# Editing an antibody against the cyanophage baseplate Pam3 plug gp18 domain-containing protein

A lysine on one of the target's strands meets both chains of the starting antibody, forming salt bridges through its side chain and pairing with a loop through its backbone. It belongs to the cyanophage baseplate Pam3 plug gp18 domain-containing protein from Hyphomicrobiales, of which the sequence below may be a single domain.

Target sequence: MSSYEIPIIDVPYQRLKTFLNGVDVALSLNWNDWLGRWSLDVEIDDETRVAGLRLVPGTDLVAGFNLGIGRLVLVDWAGRGGNPGRADLPSGTFRLISMA

Starting antibody Fv: VH: QVQLVESGGGVVRPGRSLRLSCAASGFTFSNYRMNWVRQAPGKGLEWVAYIRDDGRRKYYRDSVKGRFTISRDDSKNTLYLQMNSLRTEDTAVYYCARQNLVYGEGNTYYDILDVWGLGTTVTVSS VL: DIVMTQSPLSLSVTPGEPASISCRSSQSLISSNGKYELDWYLQKPGHSPQLLIYLLSNRFSGVPDRFSGSGSGTEYTLKISRVEAEDVGVYYCMQDFLRPYTFGQGTKLEIK

The two are predicted to dock like this:
Amino acid sequence: MSSYEIPIIDVPYQRLKTFLNGVDVALSLNWNDWLGRWSLDVEIDDETRVAGLRLVPGTDLVAGFNLGIGRLVLVDWAGRGGNPGRADLPSGTFRLISMA
Amino acid sequence: QVQLVESGGGVVRPGRSLRLSCAASGFTFSNYRMNWVRQAPGKGLEWVAYIRDDGRRKYYRDSVKGRFTISRDDSKNTLYLQMNSLRTEDTAVYYCARQNLVYGEGNTYYDILDVWGLGTTVTVSS
Amino acid sequence: DIVMTQSPLSLSVTPGEPASISCRSSQSLISSNGKYELDWYLQKPGHSPQLLIYLLSNRFSGVPDRFSGSGSGTEYTLKISRVEAEDVGVYYCMQDFLRPYTFGQGTKLEIK
């Protein structure tokens, strides 16, 4: 029912096991130095269901995939504009929010 | 007292089958994920198989995939390992292990193997 | 698969002296909330394994405070500040970061 902020630390690859909308998932966040962007992989039931989603603010990142995990939205928390750079997720300038 | 007791081990020839059982007591078995871990004589520990608490997801190490089947019967508080097409390299003591969750901030969790059974010995020899 | 490598594979310690066991992983075990998914188990002679340390440094219930875990990156250490006779056995590190879960090859601790 409530929203939940996905924890993010200051490393280019990271992974988290969690429950989203009651579904057991693993999320992987990856920074690509060449492209200058963060991406997201979603695993459900030990199977990668979606890979390489670009983290862009404003919309449900998993809309249209029918995963049953609720919504995942990247929020421009600081109101800075643009897309998150390497430091912008660890700093909390942009925050990744799960909601039903 | 929380307890896991394995049975069904024995001596068999290669190519034969065995079914291991793990009887659980002292906790609500249906709430826990379960694992099998084995230990060849004089060797270290090797994870074998996993089953989710609802029984709907299973995972196996590659060397046993297609030959072993993990299952559970929650009405009997019992975990099973059906071992078909046994090979000499399957010779080991087999432990069942309860998987518990440690919760972090928010909805995050981590797995631990907090309760282990006594072990049952499987010997596969010609 | 994540390879877990322990050293030494065997050590003999005089009672009351410290012991240190190393474990290295083939990749980082850190989760996105800063926890390392690295556990330590002890198998005493003739017994099944028992959990000692979980998430790098947390002692499991009933584990004496002479046991401590630490590490970073891909290098992890179990320390026993003063070895006692009851500490004899084989110590295993295990990663539960990615399936399949994997153990180190074990470190046998003996009393001199």

All structures and binding outcomes here are computed predictions, not measurements. HC and LC mark residues of the antibody's heavy and light chains, numbered sequentially along each chain rather than by an antibody scheme. Each variant makes one edit to the running best and is compared with it.

## LC L to E at position 98

What happens when glutamate replaces a leucine in CDR-L3?

Prediction: The variant ranks about the same, and the starting design remains the running best. LC L98 rests against target R15, whereas LC E98 hydrogen-bonds to target Y13. An acid near an arginine might suggest a salt bridge, but none appears in the model. Trading a packing contact for a polar one seems to be an even exchange.

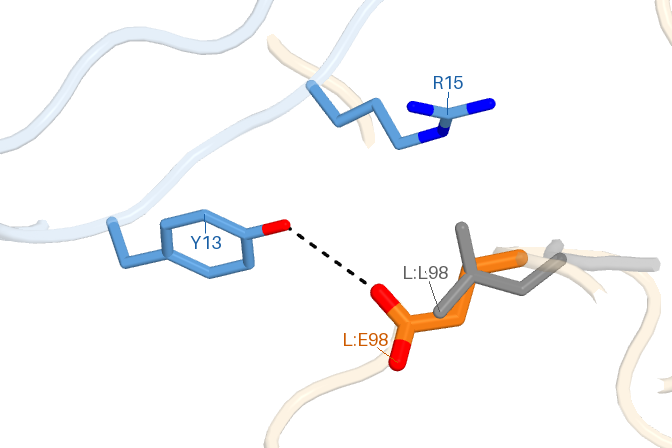
LC L to E at position 98 beside target Y13 and R15, with the old side chain gray, the new one orange and target residues blue. These views use one predicted model apiece and draw its polar contacts as dashes; some don't hold up in repeat predictions, and the text doesn't count them.

## HC R to S at position 57

How does serine compare with arginine where CDR-H2 faces an acidic target loop?

Prediction: Predicted affinity rises, and HC S57 joins the running best. The arginine lies against target D45 without forming a salt bridge. Serine keeps that contact and adds hydrogen bonds to the backbone of target D45 and to target D46. A short polar group is probably better placed for this loop than a charge at the end of a long chain.

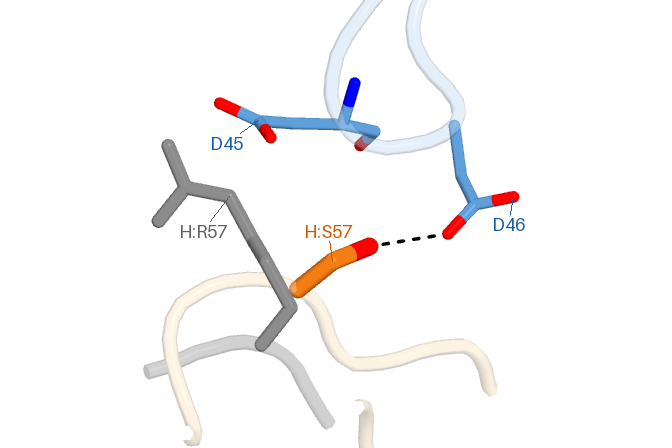
HC R to S at position 57, with target D45 and D46.

## HC E to Y at position 105

What does a tyrosine do in place of this CDR-H3 glutamate?

Prediction: The variant is predicted to bind more tightly and becomes the running best. HC E105 has no lasting contact with the target, while HC Y105 settles against target Y4 and P7. Aromatic rings stack well with each other and with proline, which plausibly explains the gain. Nearby, LC S32 swaps its hydrogen bond to the target P7 backbone for packing and gains a bond to target Q14.

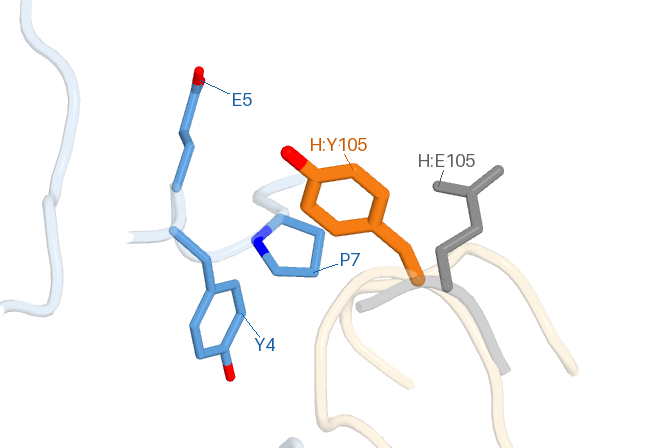
HC E to Y at position 105, with target Y4, E5 and P7.

## HC N to G at position 107

What follows when a CDR-H3 asparagine becomes glycine?

Prediction: The edit is predicted to destabilize the complex, so HC N107 stays. Asparagine touches target Y4 and F19 and pairs backbone to backbone with F19. Glycine retains only a backbone hydrogen bond to target T18. HC Y105 also loses target Y4 and P7, and LC S32 loses P7, suggesting that asparagine helps hold the surrounding loops in place.

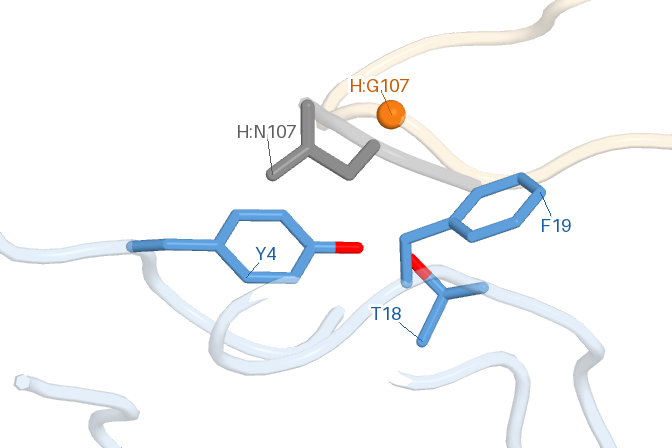
HC N to G at position 107, with target Y4, T18 and F19.

## HC Y to N at position 59

Does it matter if a CDR-H2 tyrosine becomes asparagine?

Prediction: Predicted affinity is essentially unchanged, and the running best keeps HC Y59. Both side chains sit against target D46. The smaller amide supplies the same kind of contact, so the aromatic ring appears dispensable here.

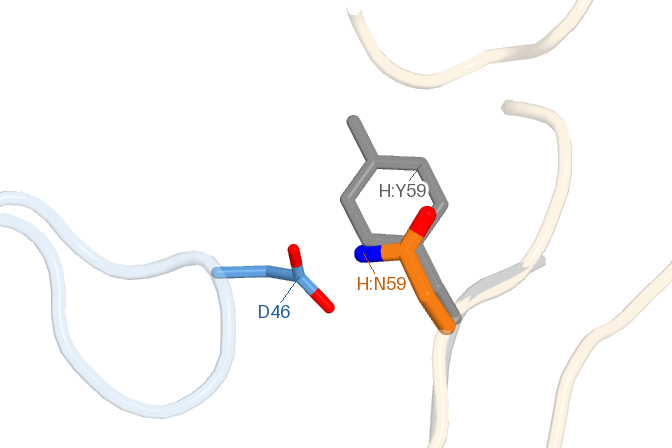
HC Y to N at position 59, with target D46.

## LC I to F at position 30

How does phenylalanine fare in place of a CDR-L1 isoleucine?

Prediction: The variant ranks far worse, and LC I30 stays. Either residue contacts target I9, but the neighborhood changes. LC S32 picks up I9 while losing its contacts with target P7 and L16 and its hydrogen bond to target Q14. The larger, flat ring may displace the loop, even though it is hydrophobic like the residue it replaces.

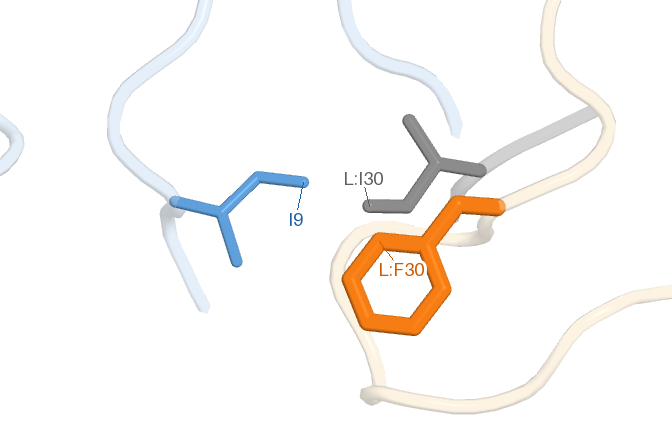
LC I to F at position 30, with target I9.

## HC Y to R at position 59

What does a positive charge do at this spot beside the acidic loop?

Prediction: The ranking hardly moves, so HC Y59 remains. Arginine preserves tyrosine's contact with target D46 and adds hydrogen bonds to the backbones of target D45 and D46, though no salt bridge. The cost of ordering and desolvating a long charged side chain may cancel what those bonds offer.

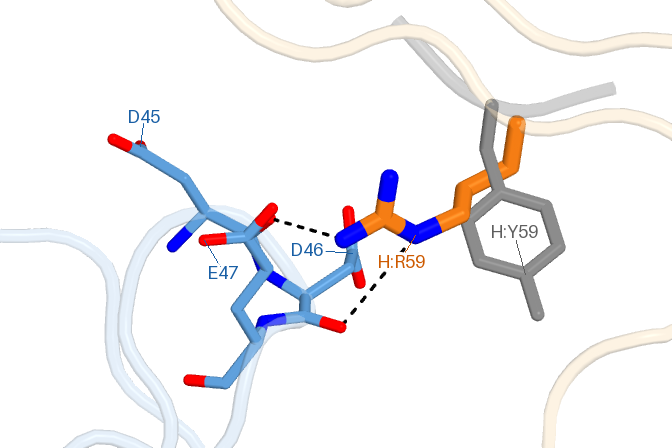
HC Y to R at position 59, with target D45, D46 and E47.

## LC S to M at position 31

What comes of exchanging this CDR-L1 serine for methionine?

Prediction: Predicted affinity falls, and the edit is dropped. Both residues only graze target I9 and R15, so the direct contacts do not explain the result. Elsewhere, HC Y105 loses target Y4 and P7, and HC T108 loses P7. Those losses may outweigh the new bonds from HC S57 and LC S32 to the target backbone and a contact between LC N33 and target L16.

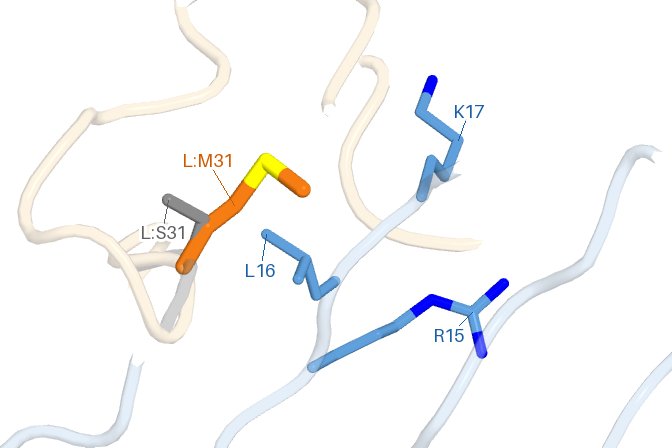
LC S to M at position 31, with target R15, L16 and K17.

## LC S to H at position 32

And if the next serine along becomes histidine?

Prediction: This variant is predicted to bind more weakly, leaving LC S32 in place. Histidine still touches target P7 and L16, but lacks serine's hydrogen bond to target Q14 and its backbone pairing with target R15. LC S31 picks up a bond to the R15 backbone, yet HC Y105 loses target Y4 and HC N107 loses its packing and backbone pairing with target F19. The ring probably needs more room than this close approach allows.

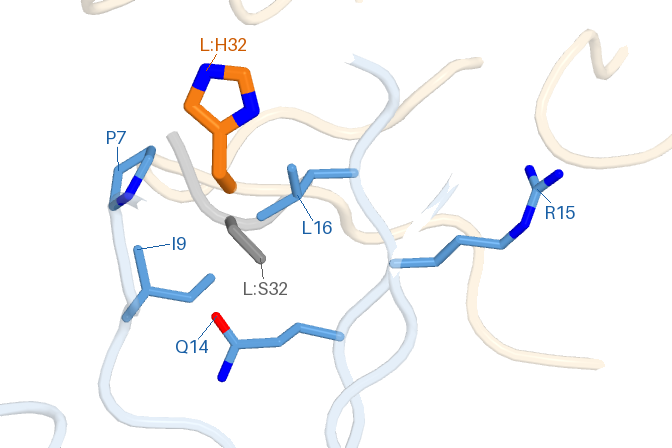
LC S to H at position 32, with target P7, I9, Q14, R15 and L16.

## LC N to D at position 33

What is the effect of turning a CDR-L1 amide into an acid?

Prediction: The edit is predicted to stabilize the complex, and LC D33 is carried forward. Both residues lie against target P7, so that contact offers no explanation. HC T108 trades its P7 contact for a hydrogen bond to target Y4. LC S32 regains its bond to the P7 backbone while giving up P7 packing and its bond to target Q14. The benefit may come from this rearrangement, though the cause is uncertain.

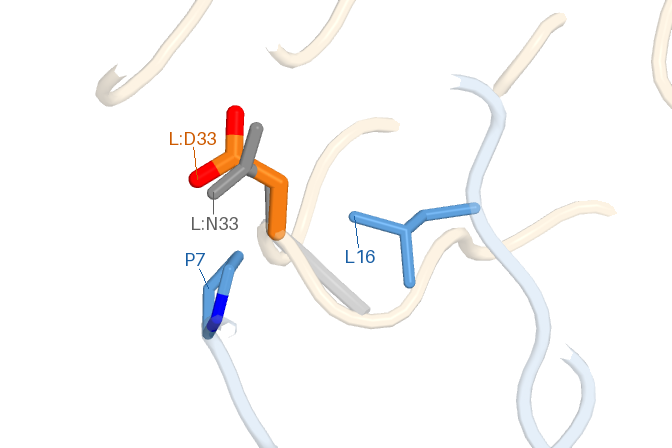
LC N to D at position 33, with target P7 and L16.

## LC D to W at position 33

How does tryptophan compare with the new aspartate?

Prediction: It ranks worse, and the running best retains LC D33. Tryptophan also meets target P7 but finds no additional partner for its large ring. HC T108 returns to P7 and loses its hydrogen bond to target Y4. Of the residues tried here, only aspartate comes with that bond, which supports an indirect effect without proving it.

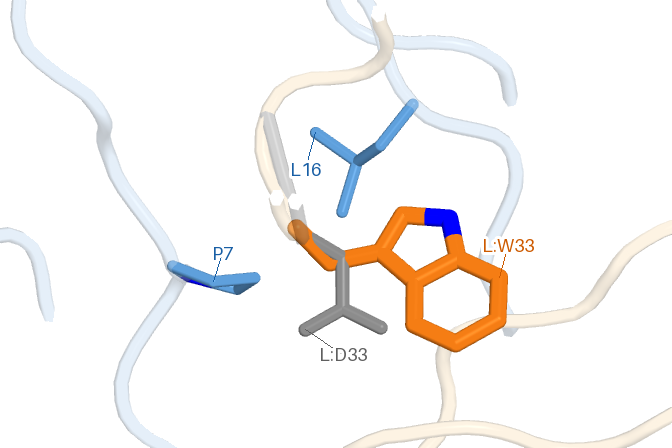
LC D to W at position 33, with target P7 and L16.

## HC S to N at position 57

What changes when an amide replaces this hydroxyl?

Prediction: Predicted binding holds about level, and HC S57 stays. Like serine, asparagine touches target D45 and hydrogen-bonds to target D46. It also bonds to the D45 backbone, as serine does in some models. Either compact polar side chain appears able to do the job.

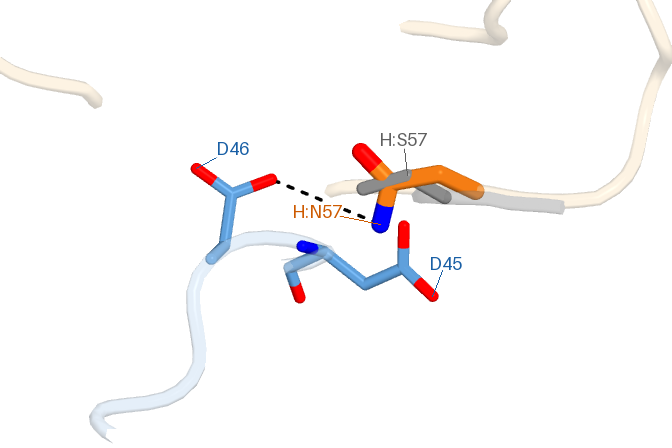
HC S to N at position 57, with target D45 and D46.

## HC G to S at position 106

What happens when a CDR-H3 glycine becomes serine?

Prediction: Weaker binding is predicted, so HC G106 is kept. Glycine only brushes target Y4, while serine hydrogen-bonds to the backbone of target E5. Although HC T108 gains target P7, HC Y103 and HC N107 no longer rest on target F19, and HC Y105 leaves Y4. Glycine may permit a loop shape that is worth more than the added bond.

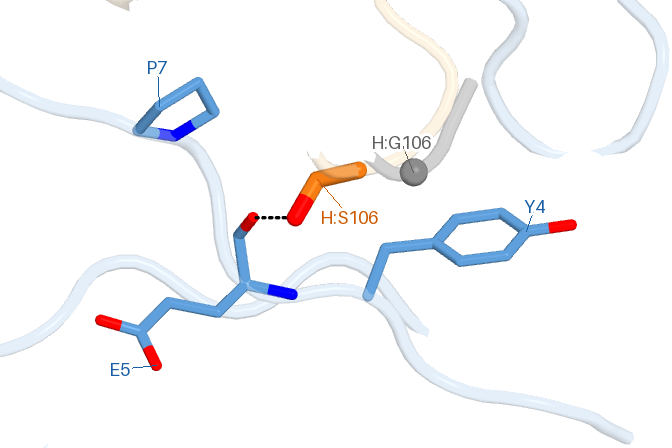
HC G to S at position 106, with target Y4, E5 and P7.

## HC R to K at position 52

Does the choice between arginine and lysine matter here in CDR-H2?

Prediction: The two rank about equally, and HC R52 remains. Lysine reproduces arginine's packing against target D24 and its salt bridges with target D24 and D45, while HC S57 gains a bond to the D45 backbone. Positive charge with enough reach seems to count for more than the shape of the charged group.

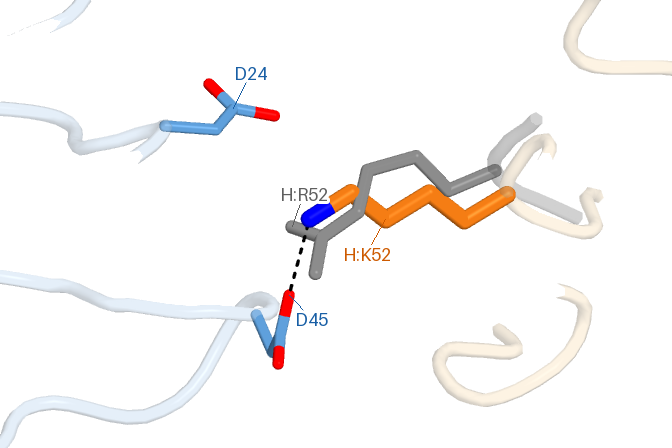
HC R to K at position 52, with target D24 and D45.

## HC S to T at position 57

What does threonine's extra methyl group do beside the acidic loop?

Prediction: Predicted affinity falls, and serine is retained. Threonine touches target D46 but loses serine's hydrogen bond to it and the contact with target D45. HC Y59 also leaves D46, and HC T108 loses its backbone bond to target T18. Since asparagine is tolerated, branching next to the backbone is a likelier problem than size alone.

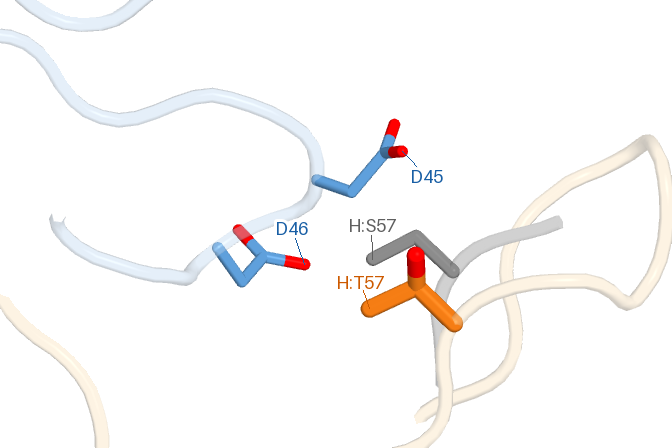
HC S to T at position 57, with target D45 and D46.

## LC R to F at position 99

How does the complex respond when a CDR-L3 arginine becomes phenylalanine?

Prediction: The edit is predicted to destabilize it and is not kept. LC R99 forms a salt bridge with target D46, whereas phenylalanine merely lies against that residue. A nonpolar ring cannot balance the acid's charge, which likely accounts for the loss.

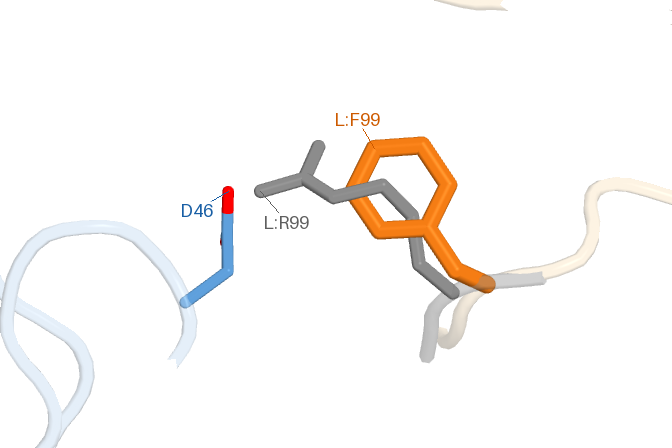
LC R to F at position 99, with target D46.

## HC Y to E at position 105

With LC D33 now present, what does a return to glutamate do?

Prediction: The variant ranks worse, and HC Y105 stays. Tyrosine covers target Y4 and P7, but glutamate scarcely reaches Y4. HC Y103 and HC N107 also lose their packing with target F19, and HC T108 loses its backbone bond to target T18. The swap favors tyrosine in both directions, strengthening the inference that its ring helps seat CDR-H3.

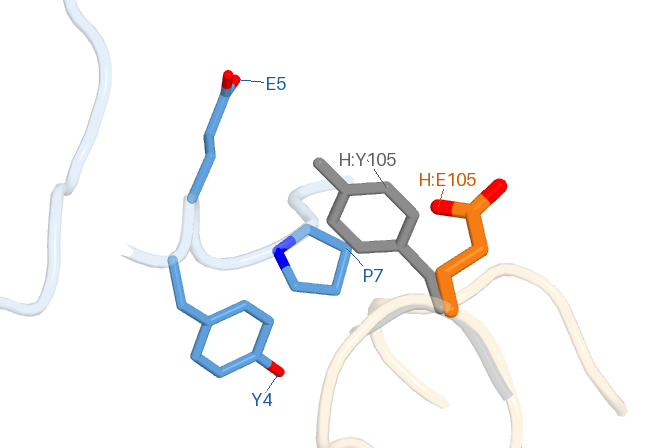
HC Y to E at position 105, with target Y4, E5 and P7.

## The resulting design

The overall best combines HC R to S at position 57, HC E to Y at position 105 and LC N to D at position 33. It ranks far better than the start, and its interface is predicted with confidence.

Final sequence: VH: QVQLVESGGGVVRPGRSLRLSCAASGFTFSNYRMNWVRQAPGKGLEWVAYIRDDGRSKYYRDSVKGRFTISRDDSKNTLYLQMNSLRTEDTAVYYCARQNLVYGYGNTYYDILDVWGLGTTVTVSS VL: DIVMTQSPLSLSVTPGEPASISCRSSQSLISSDGKYELDWYLQKPGHSPQLLIYLLSNRFSGVPDRFSGSGSGTEYTLKISRVEAEDVGVYYCMQDFLRPYTFGQGTKLEIK

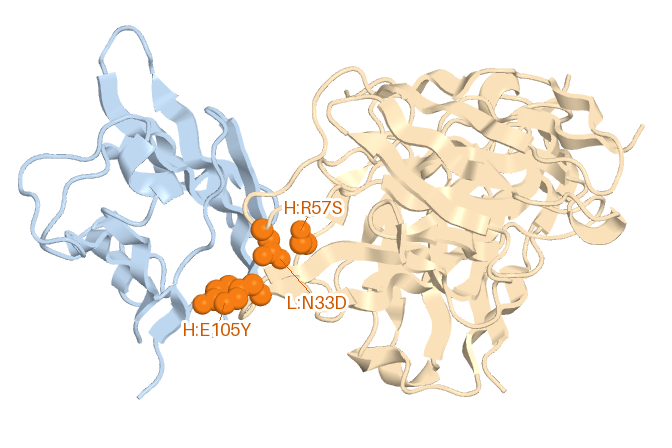
The whole final complex, with the target pale blue, the antibody pale orange and side chains that differ from the start as orange spheres.

## What this target wants from a binder

The modelled interface centers on the target strand from Y13 to F19. HC Y109 and LC S32 pair with its backbone, while HC D111 and LC E37 form salt bridges with target K17. Of these antibody positions, only LC 32 is tested by an edit. Around this core, the predictions favor an aromatic ring at HC 105 against target Y4 and P7, supported by glycine at HC 106 and asparagine at HC 107. In CDR-L1, they favor isoleucine at LC 30, serines at LC 31 and 32, and aspartate at LC 33.

The target's acids, D24, D45 and D46, are met by positive charges from HC R33, arginine or lysine at HC 52, and LC R99. At HC 57, the predictions instead favor serine or asparagine, each able to hydrogen-bond to target D46. HC 59 and LC 98 tolerate the replacements tried.

The predictions argue against added bulk in CDR-L1, especially phenylalanine at LC 30, against arginine or threonine at HC 57, and against a nonpolar ring at LC 99. They also suggest that a new hydrogen bond is a poor trade when neighboring residues lose their hold on target Y4 and F19.